# Shaping a nanobody against a bacterial four helix bundle protein

The target, a bacterial four helix bundle protein: MGNFKDLKAWQHARKLAILSKGAIACLPESERYALADQWRRAAYSVALNIAEGASRRGIKDFRKYLDIARSSLHEVEAILDLVAALDYFRPEDLAQIHAVRQECARTVYGLLRRLPDGPRQPGR

The starting nanobody: QVQLQESGGGLVQAGGSLRLSCAASGSDIWIYDMGWYRQAPGKQRELVAHSIMDDDINYADSVKGRFTISRDNAKNTVYLQMNSLKPEDTAVYYCNASDLEEDDPDDDYWGQGTQVTVSS

Co-folded model of the target and the binder:
Amino acid sequence: MGNFKDLKAWQHARKLAILSKGAIACLPESERYALADQWRRAAYSVALNIAEGASRRGIKDFRKYLDIARSSLHEVEAILDLVAALDYFRPEDLAQIHAVRQECARTVYGLLRRLPDGPRQPGR
Amino acid sequence: QVQLQESGGGLVQAGGSLRLSCAASGSDIWIYDMGWYRQAPGKQRELVAHSIMDDDINYADSVKGRFTISRDNAKNTVYLQMNSLKPEDTAVYYCNASDLEEDDPDDDYWGQGTQVTVSS
Repeated sequence: MGNFKDLKAWQHARKLAILSKGAIACLPESERYALADQWRRAAYSVALNIAEGASRRGIKDFRKYLDIARSSLHEVEAILDLVAALDYFRPEDLAQIHAVRQECARTVYGLLRRLPDGPRQPGR
Repeated sequence: QVQLQESGGGLVQAGGSLRLSCAASGSDIWIYDMGWYRQAPGKQRELVAHSIMDDDINYADSVKGRFTISRDNAKNTVYLQMNSLKPEDTAVYYCNASDLEEDDPDDDYWGQGTQVTVSS
């Protein structure tokens, strides 16, 4: 495996975490141990699992961590919908985060579609 | 943003060997599905070999046991070792890079090709 920093998926996930930090700071104190905590953990989970998967030997382990990152990306999507529905943010305030999440998801899904699913076989 | 340059083609007698190289620039190839394709006159381009990362390697049935794909990520280069060459292997050989993170088939990168001619 190579340097995870070369992955577009990781680069997008890193940006997602940075943008999420800024948006989380705008949440009310009442959410500190609720949505803010969930959002922070989901956003960090995307980046850290992509990096963890890229450091492992073999495609099977890489896929395993990419699946975890995929689940965390779905959680971020749900959180973005919730914070808009709860009127914490206007839609334009979340546009950049949505765009970065979508690019991260597209690249993670691309990897999952292209990496072989199942036991490794020579010449296949 | 990947640029591919093939080298190592030429004229060789049947039973001989050649090693093709594909030097890549613009991006690191470790995250690409790297492959070799070939096209004989009047025929469609066909897959010869490809590999995903250093792990998943596939060969066309017609070259199994004779050709070996390998890569050197430090040199950003992919190789095709061709042994026991036959006149039927005569073709232009193309290097291909398919970005695993992109899901658009138009995003493949191709080299300009190198001629391999196997005389009987």

The site spanned the target's N-terminus (M1 to A9), the stretch from G53 to F62, and an arginine-rich helix and tail from R106 onward. The nanobody's CDR1 loop lay against the N-terminus, CDR2 near target I59 and P116, and the acidic CDR3 among target K8, R106, R113 and R114. Numbering is sequential along each chain and follows no antibody scheme.

All structures and binding effects here were computed, not measured. Each design was built on the best one so far, called the template.

## CDR2 and the acidic CDR3

The first design combined D54F/D103P. Binder D54 had no stable contact, while D103 formed a salt bridge with target R113. Think of the pair as a predicted upgrade to binding, and it became the template. F54 met target M1, and P103 rested against R106, Y109 and G110 while its backbone hydrogen-bonded to R113. The added packing may have outweighed the lost salt bridges, including one from binder D33 to target R114.

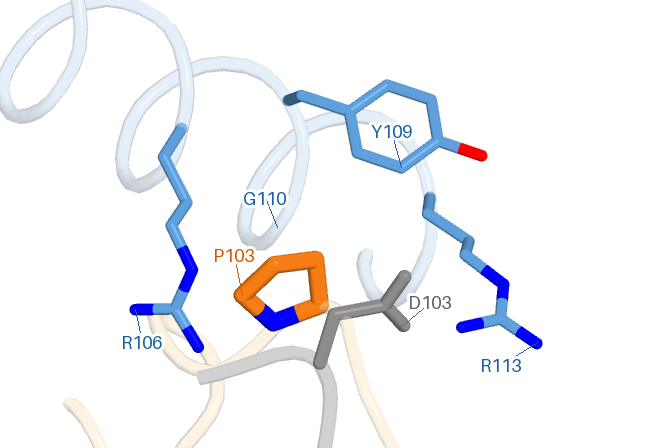
D103P, with the old side chain gray, the new one orange, and target R106, Y109, G110 and R113 blue. Only one of the repeated predictions is pictured each time, with dashes for its possible hydrogen bonds; the text goes by what most predictions agree on, which may be fewer bonds.

F54M/E101D altered that phenylalanine and binder E101, which lay among target L7, K8, T107 and L111 and hydrogen-bonded to the backbone of K8 and A9. The variant was predicted to bind far worse. M54 let go of M1, and D101 kept only L7 and K8. Aspartate, one carbon shorter, probably could not reach as deep.

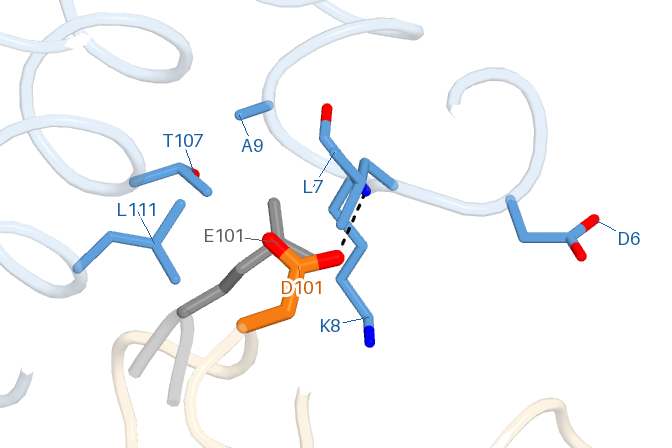
E101D beside target L7, K8, A9, T107 and L111.

W30I/I52L/L100Q involved every CDR. Binder W30 covered the target's N-terminus, I52 touched I59 and P116, and L100 leaned on R114 while sharing a backbone hydrogen bond with L111. Predicted binding went down sharply. No reliable pose emerged, so contacts could not explain the drop.

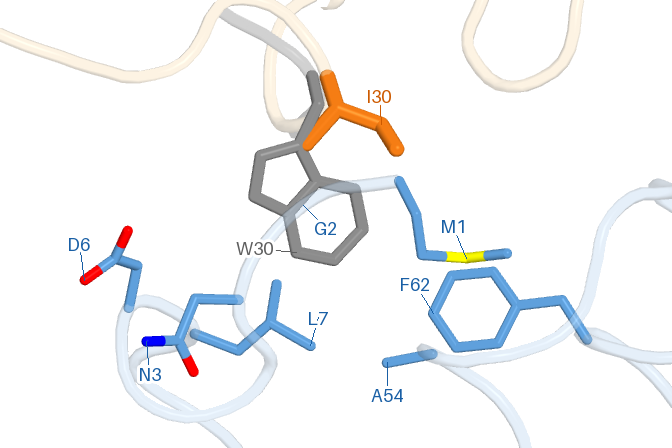
W30I near target G2, N3, D6 and L7.

## Around target D6 and P116

Next came D28S/D56Y. Binder D28 sat near the similarly negative target D6, and D56 had no lasting partner. Modelled binding was enhanced, and both substitutions were carried forward. S28 hydrogen-bonded to D6, while Y56 lay against target P116 and P122. Relief of repulsion and an aromatic ring against proline were both plausible contributors.

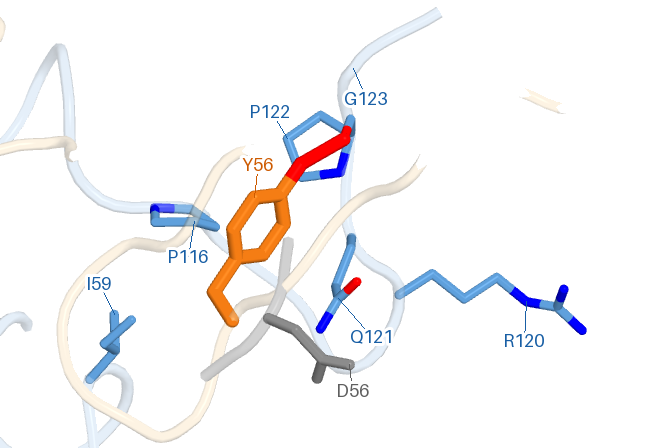
D56Y with target I59, P116 and P122.

Y56I/P105E replaced that tyrosine and binder P105, which only grazed target R114. Once they were made, the computed interaction was undermined. Neither new residue held a contact, and salt bridges gained elsewhere apparently did not make up for lost packing at target P116.

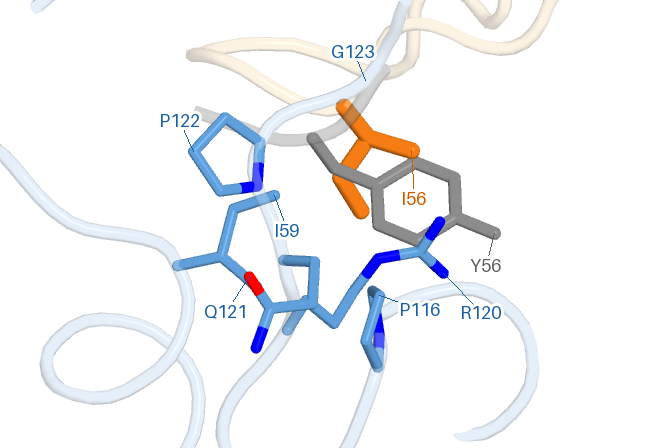
Y56I alongside target I59, P116 and P122.

Y56N/E101Y exchanged the ring on target P116 and the glutamate bonded to the backbone of K8 and A9. This amounted to a large predicted downgrade, with no dependable pose. Tyrosine might have been too bulky for the glutamate's niche, though no contacts were available to support that.

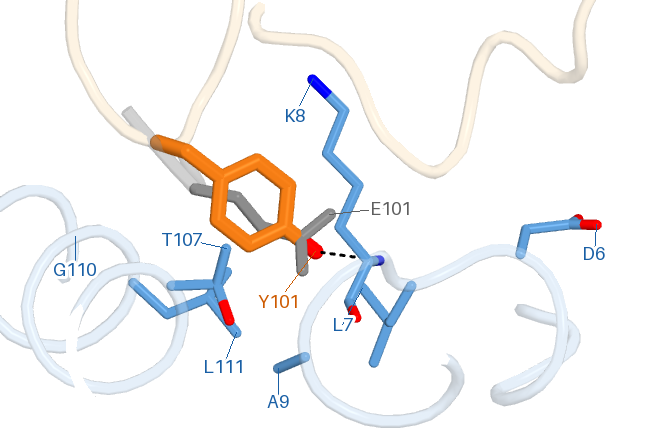
E101Y with target L7, K8, A9, T107 and L111.

M53Y/D55V/Y56D reworked CDR2, where M53 touched target M1, F62 and L115, D55 hydrogen-bonded to the backbone of I59, and Y56 met the prolines. The variant was expected to bind worse. Y53 traded M1 for I59, V55 lost the hydrogen bond, and D56 kept P116 without P122. Any of these could have contributed.

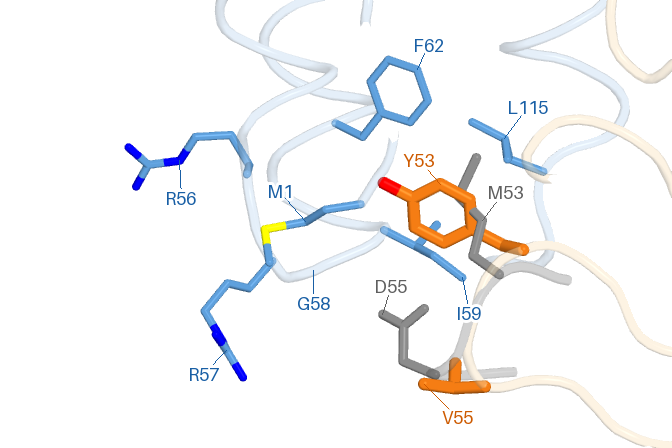
M53Y/D55V near target M1, I59, F62 and L115.

## CDR1 and the target's N-terminus

In W30F/I31S/I52M, the outgoing W30 spanned target M1, G2, N3, D6 and L7, with a hydrogen bond to D6. Binder I31 touched D6 and L7, and I52 touched I59 and P116. Predicted binding went up, making this the template. F30 retained most of the tryptophan's packing, S31 only brushed L7, and M52 kept P116. Meanwhile binder F54 gained target A54, G58 and I59, suggesting that the substitutions together let CDR2 settle differently.

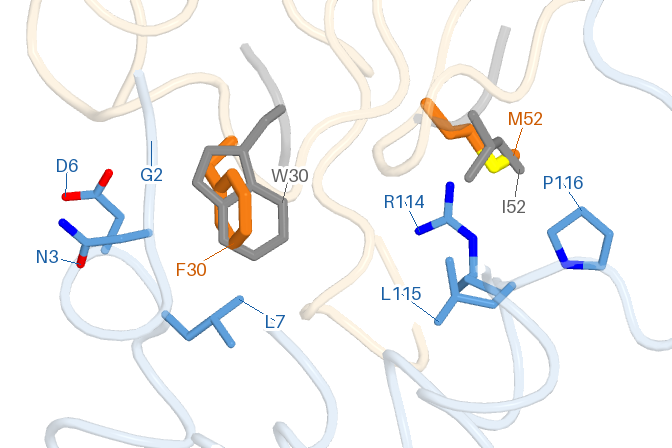
W30F/I52M with target G2, N3, D6, L7 and P116.

F30S/M52L changed the ring on the target's N-terminus and the methionine on P116. Computed binding was greatly diminished, and the nanobody could not be placed with confidence. Losing the ring was a plausible cause, but L52 had also appeared in an earlier design with no reliable pose.

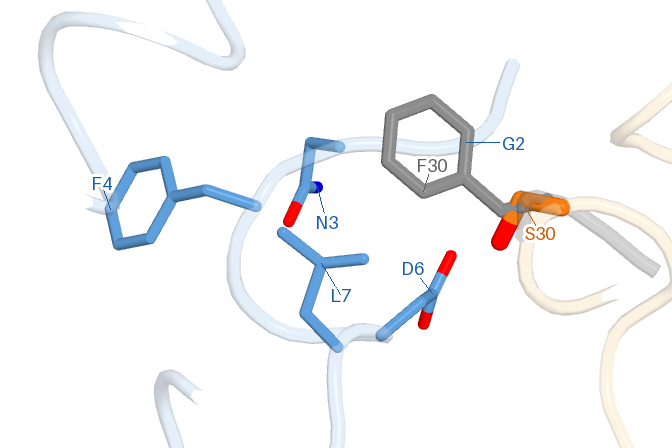
F30S, laid onto the template's pose, beside target G2, N3, F4, D6 and L7.

F30V/S98R replaced the same ring along with binder S98, which hydrogen-bonded to target R114. With both in place, the predicted interaction weakened. V30 reached only target G2 and D6, and R98 put a positive charge beside R114. Thinner packing and repulsion probably both mattered.

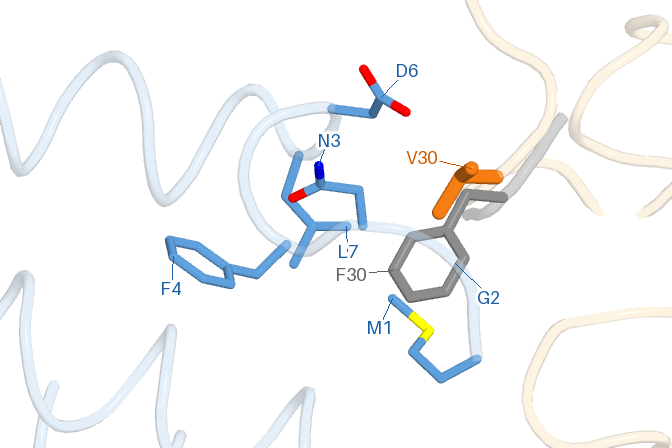
F30V against target G2, N3, D6 and L7.

Before S31W/D55M/Y56E, binder S31 skimmed target L7, D55 no longer had a stable partner, and Y56 rested on I59 and P116. Think of this set as a major downgrade in modelled binding. W31 reached target D6, L7, A54 and F62, but the pose shifted and binder S28 and F30 lost D6. M55 and E56 held nothing. The tryptophan may have won its contacts by displacing its neighbours.

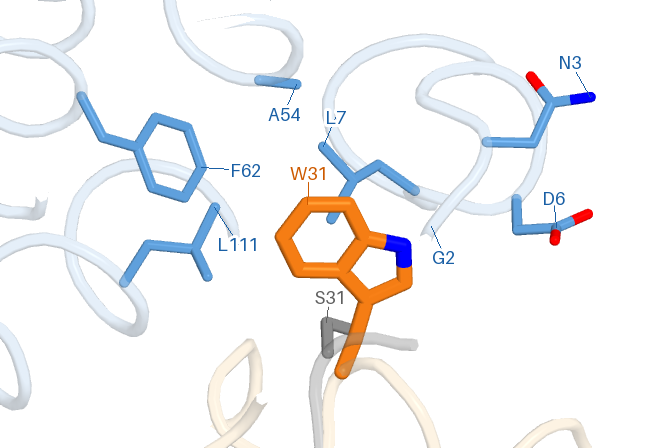
S31W among target D6, L7, A54 and F62.

## CDR3 between target K8 and R114

S98T/E101Q made conservative changes to the serine bonded to target R114 and the glutamate bonded to the K8 and A9 backbone. The variant bound worse in the prediction. T98 lost its hydrogen bond, while Q101 kept the glutamate's contacts. Either that lost bond or the missing charge could have been responsible, since an amide generally accepts hydrogen bonds less strongly than a carboxylate.

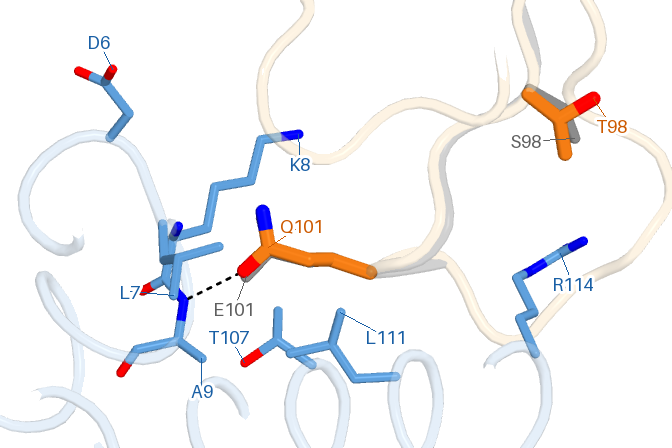
S98T/E101Q with target K8, A9, L111 and R114.

S98Y/D99E changed the same serine and binder D99, which formed a salt bridge with target K8. Expected binding fell steeply. Y98 lay against R114 without a hydrogen bond, and E99 kept a backbone bond to R114 but lost K8. The same charge on a longer side chain apparently did not preserve the bridge.

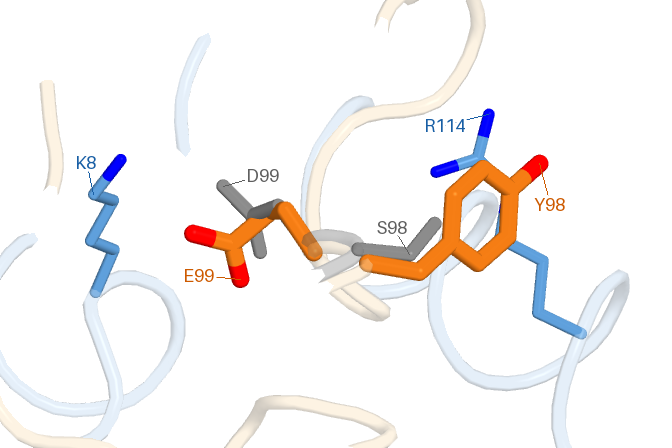
S98Y/D99E beside target K8 and R114.

D55S/E101N paired a substitution at the unengaged D55 with another in the niche formed by target L7, K8, A9, T107 and L111. Predicted binding was greatly diminished. S55 stayed unengaged, and N101 lost L7 and the bond to the K8 backbone. As with aspartate, short reach was the likely problem.

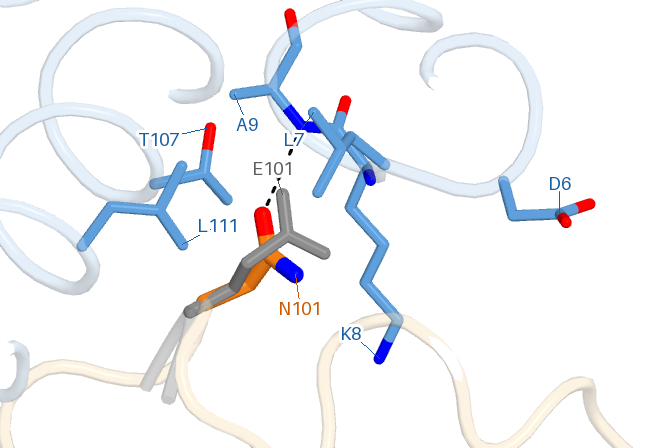
E101N among target L7, K8, A9, T107 and L111.

## The surface around target I59 and L115

Y56N/I57L/Y59F returned to CDR2. Binder Y56 lay on target I59 and P116, binder I57 grazed target Q121, and binder Y59 had no lasting contact. Once these were made, the modelled interaction was weakened. N56 kept only I59, L57 brushed P122, and F59 remained uninvolved. Losing the ring on P116 seemed the simplest explanation.

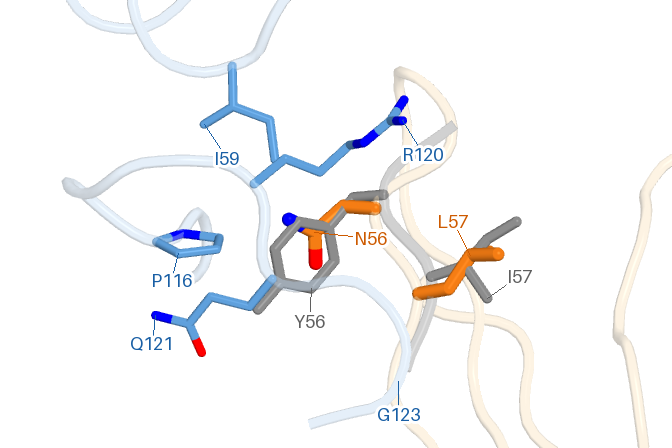
Y56N/I57L near target I59, P116 and Q121.

For S31G/F54M/D99V, the starting contacts were S31 lightly on target L7, F54 across A54, R56, R57, G58, I59 and F62, and D99 bridged to K8. The set was a large downgrade to computed binding. G31 still brushed L7 and M54 kept everything except R56, but V99 could not form the salt bridge. That loss, shared with E99, may have mattered alongside the missing ring.

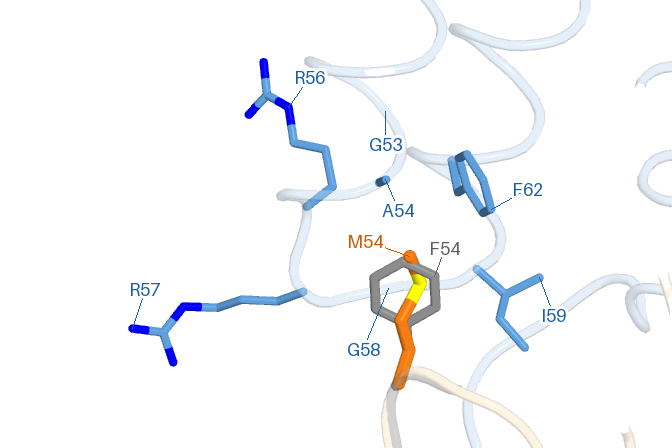
F54M with target A54, R56, R57, G58, I59 and F62.

S28D/N58G/L100A replaced the serine bonded to target D6, an asparagine with no stable partner, and the leucine that engaged L111 and R114. The variant was predicted to bind far worse. D28 again faced a like charge, binder G58 held nothing, and A100 made only glancing contact, without the backbone bond to L111. The leucine side chain may have helped hold that backbone in position.

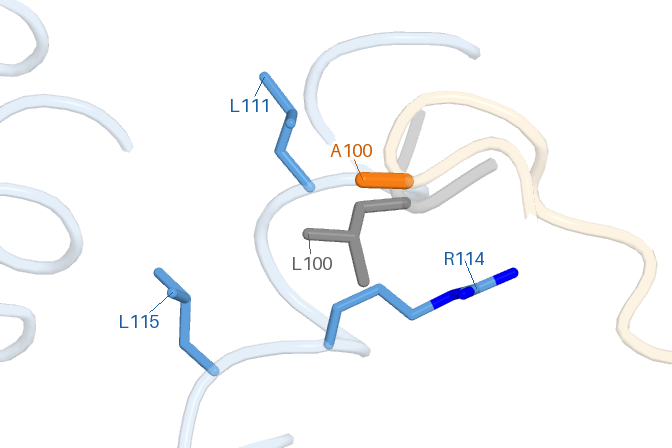
L100A beside target L111, R114 and L115.

M52D/F54W changed the methionine on target P116 and the phenylalanine on the patch from A54 to F62. Predicted binding dropped sharply. D52 found no partner, and W54 kept I59 and F62 but otherwise moved to L111, R114 and L115. Binder M53 and Y56 lost target L115 and P116 respectively, suggesting that the larger ring, the new charge or both had disturbed CDR2.

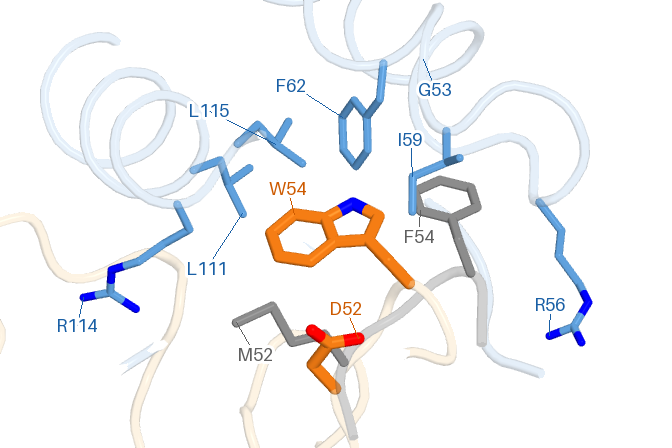
M52D/F54W with target I59, F62, L111, R114 and L115.

## The whole interface

The best design carried D28S/W30F/I31S/I52M/D54F/D56Y/D103P and was predicted to bind far better than the starting nanobody, with a confidently modelled interface.

Its sequence: QVQLQESGGGLVQAGGSLRLSCAASGSSIFSYDMGWYRQAPGKQRELVAHSMMFDYINYADSVKGRFTISRDNAKNTVYLQMNSLKPEDTAVYYCNASDLEEPDPDDDYWGQGTQVTVSS

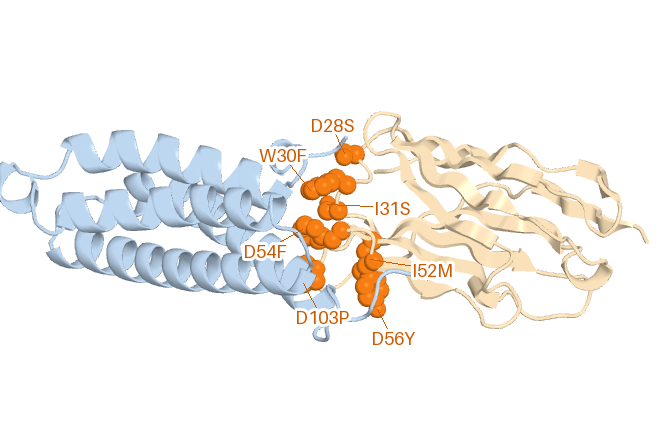
The final complex, with the target pale blue, the binder pale orange, and side chains that differ from the start as orange spheres.

Because substitutions always came in groups, the preference at any single position is an inference. In CDR1, the predictions favored a small, neutral hydrogen-bonding residue at 28 beside target D6, an aromatic ring at 30 over the N-terminus, and modest bulk at 31. In CDR2 they favored nonpolar packing: methionines at 52 and 53, phenylalanine at 54 against target A54 to F62, and tyrosine at 56 on P116.

In CDR3 they favored precise length and charge. That meant serine at 98 and leucine at 100 against target R114, aspartate at 99 for K8, and glutamate at 101 to reach the backbone of K8 and A9. Proline at 103 lay on the helix, flanked by binder E102 and D104 in salt bridges with target R106 and R113.

The predictions argued against placing like charges beside target D6 or R114, removing the binder's rings at 30, 54 or 56, and putting tryptophan at 31 or 54. They also disfavored designs with even conservative substitutions at 98, 99 and 101.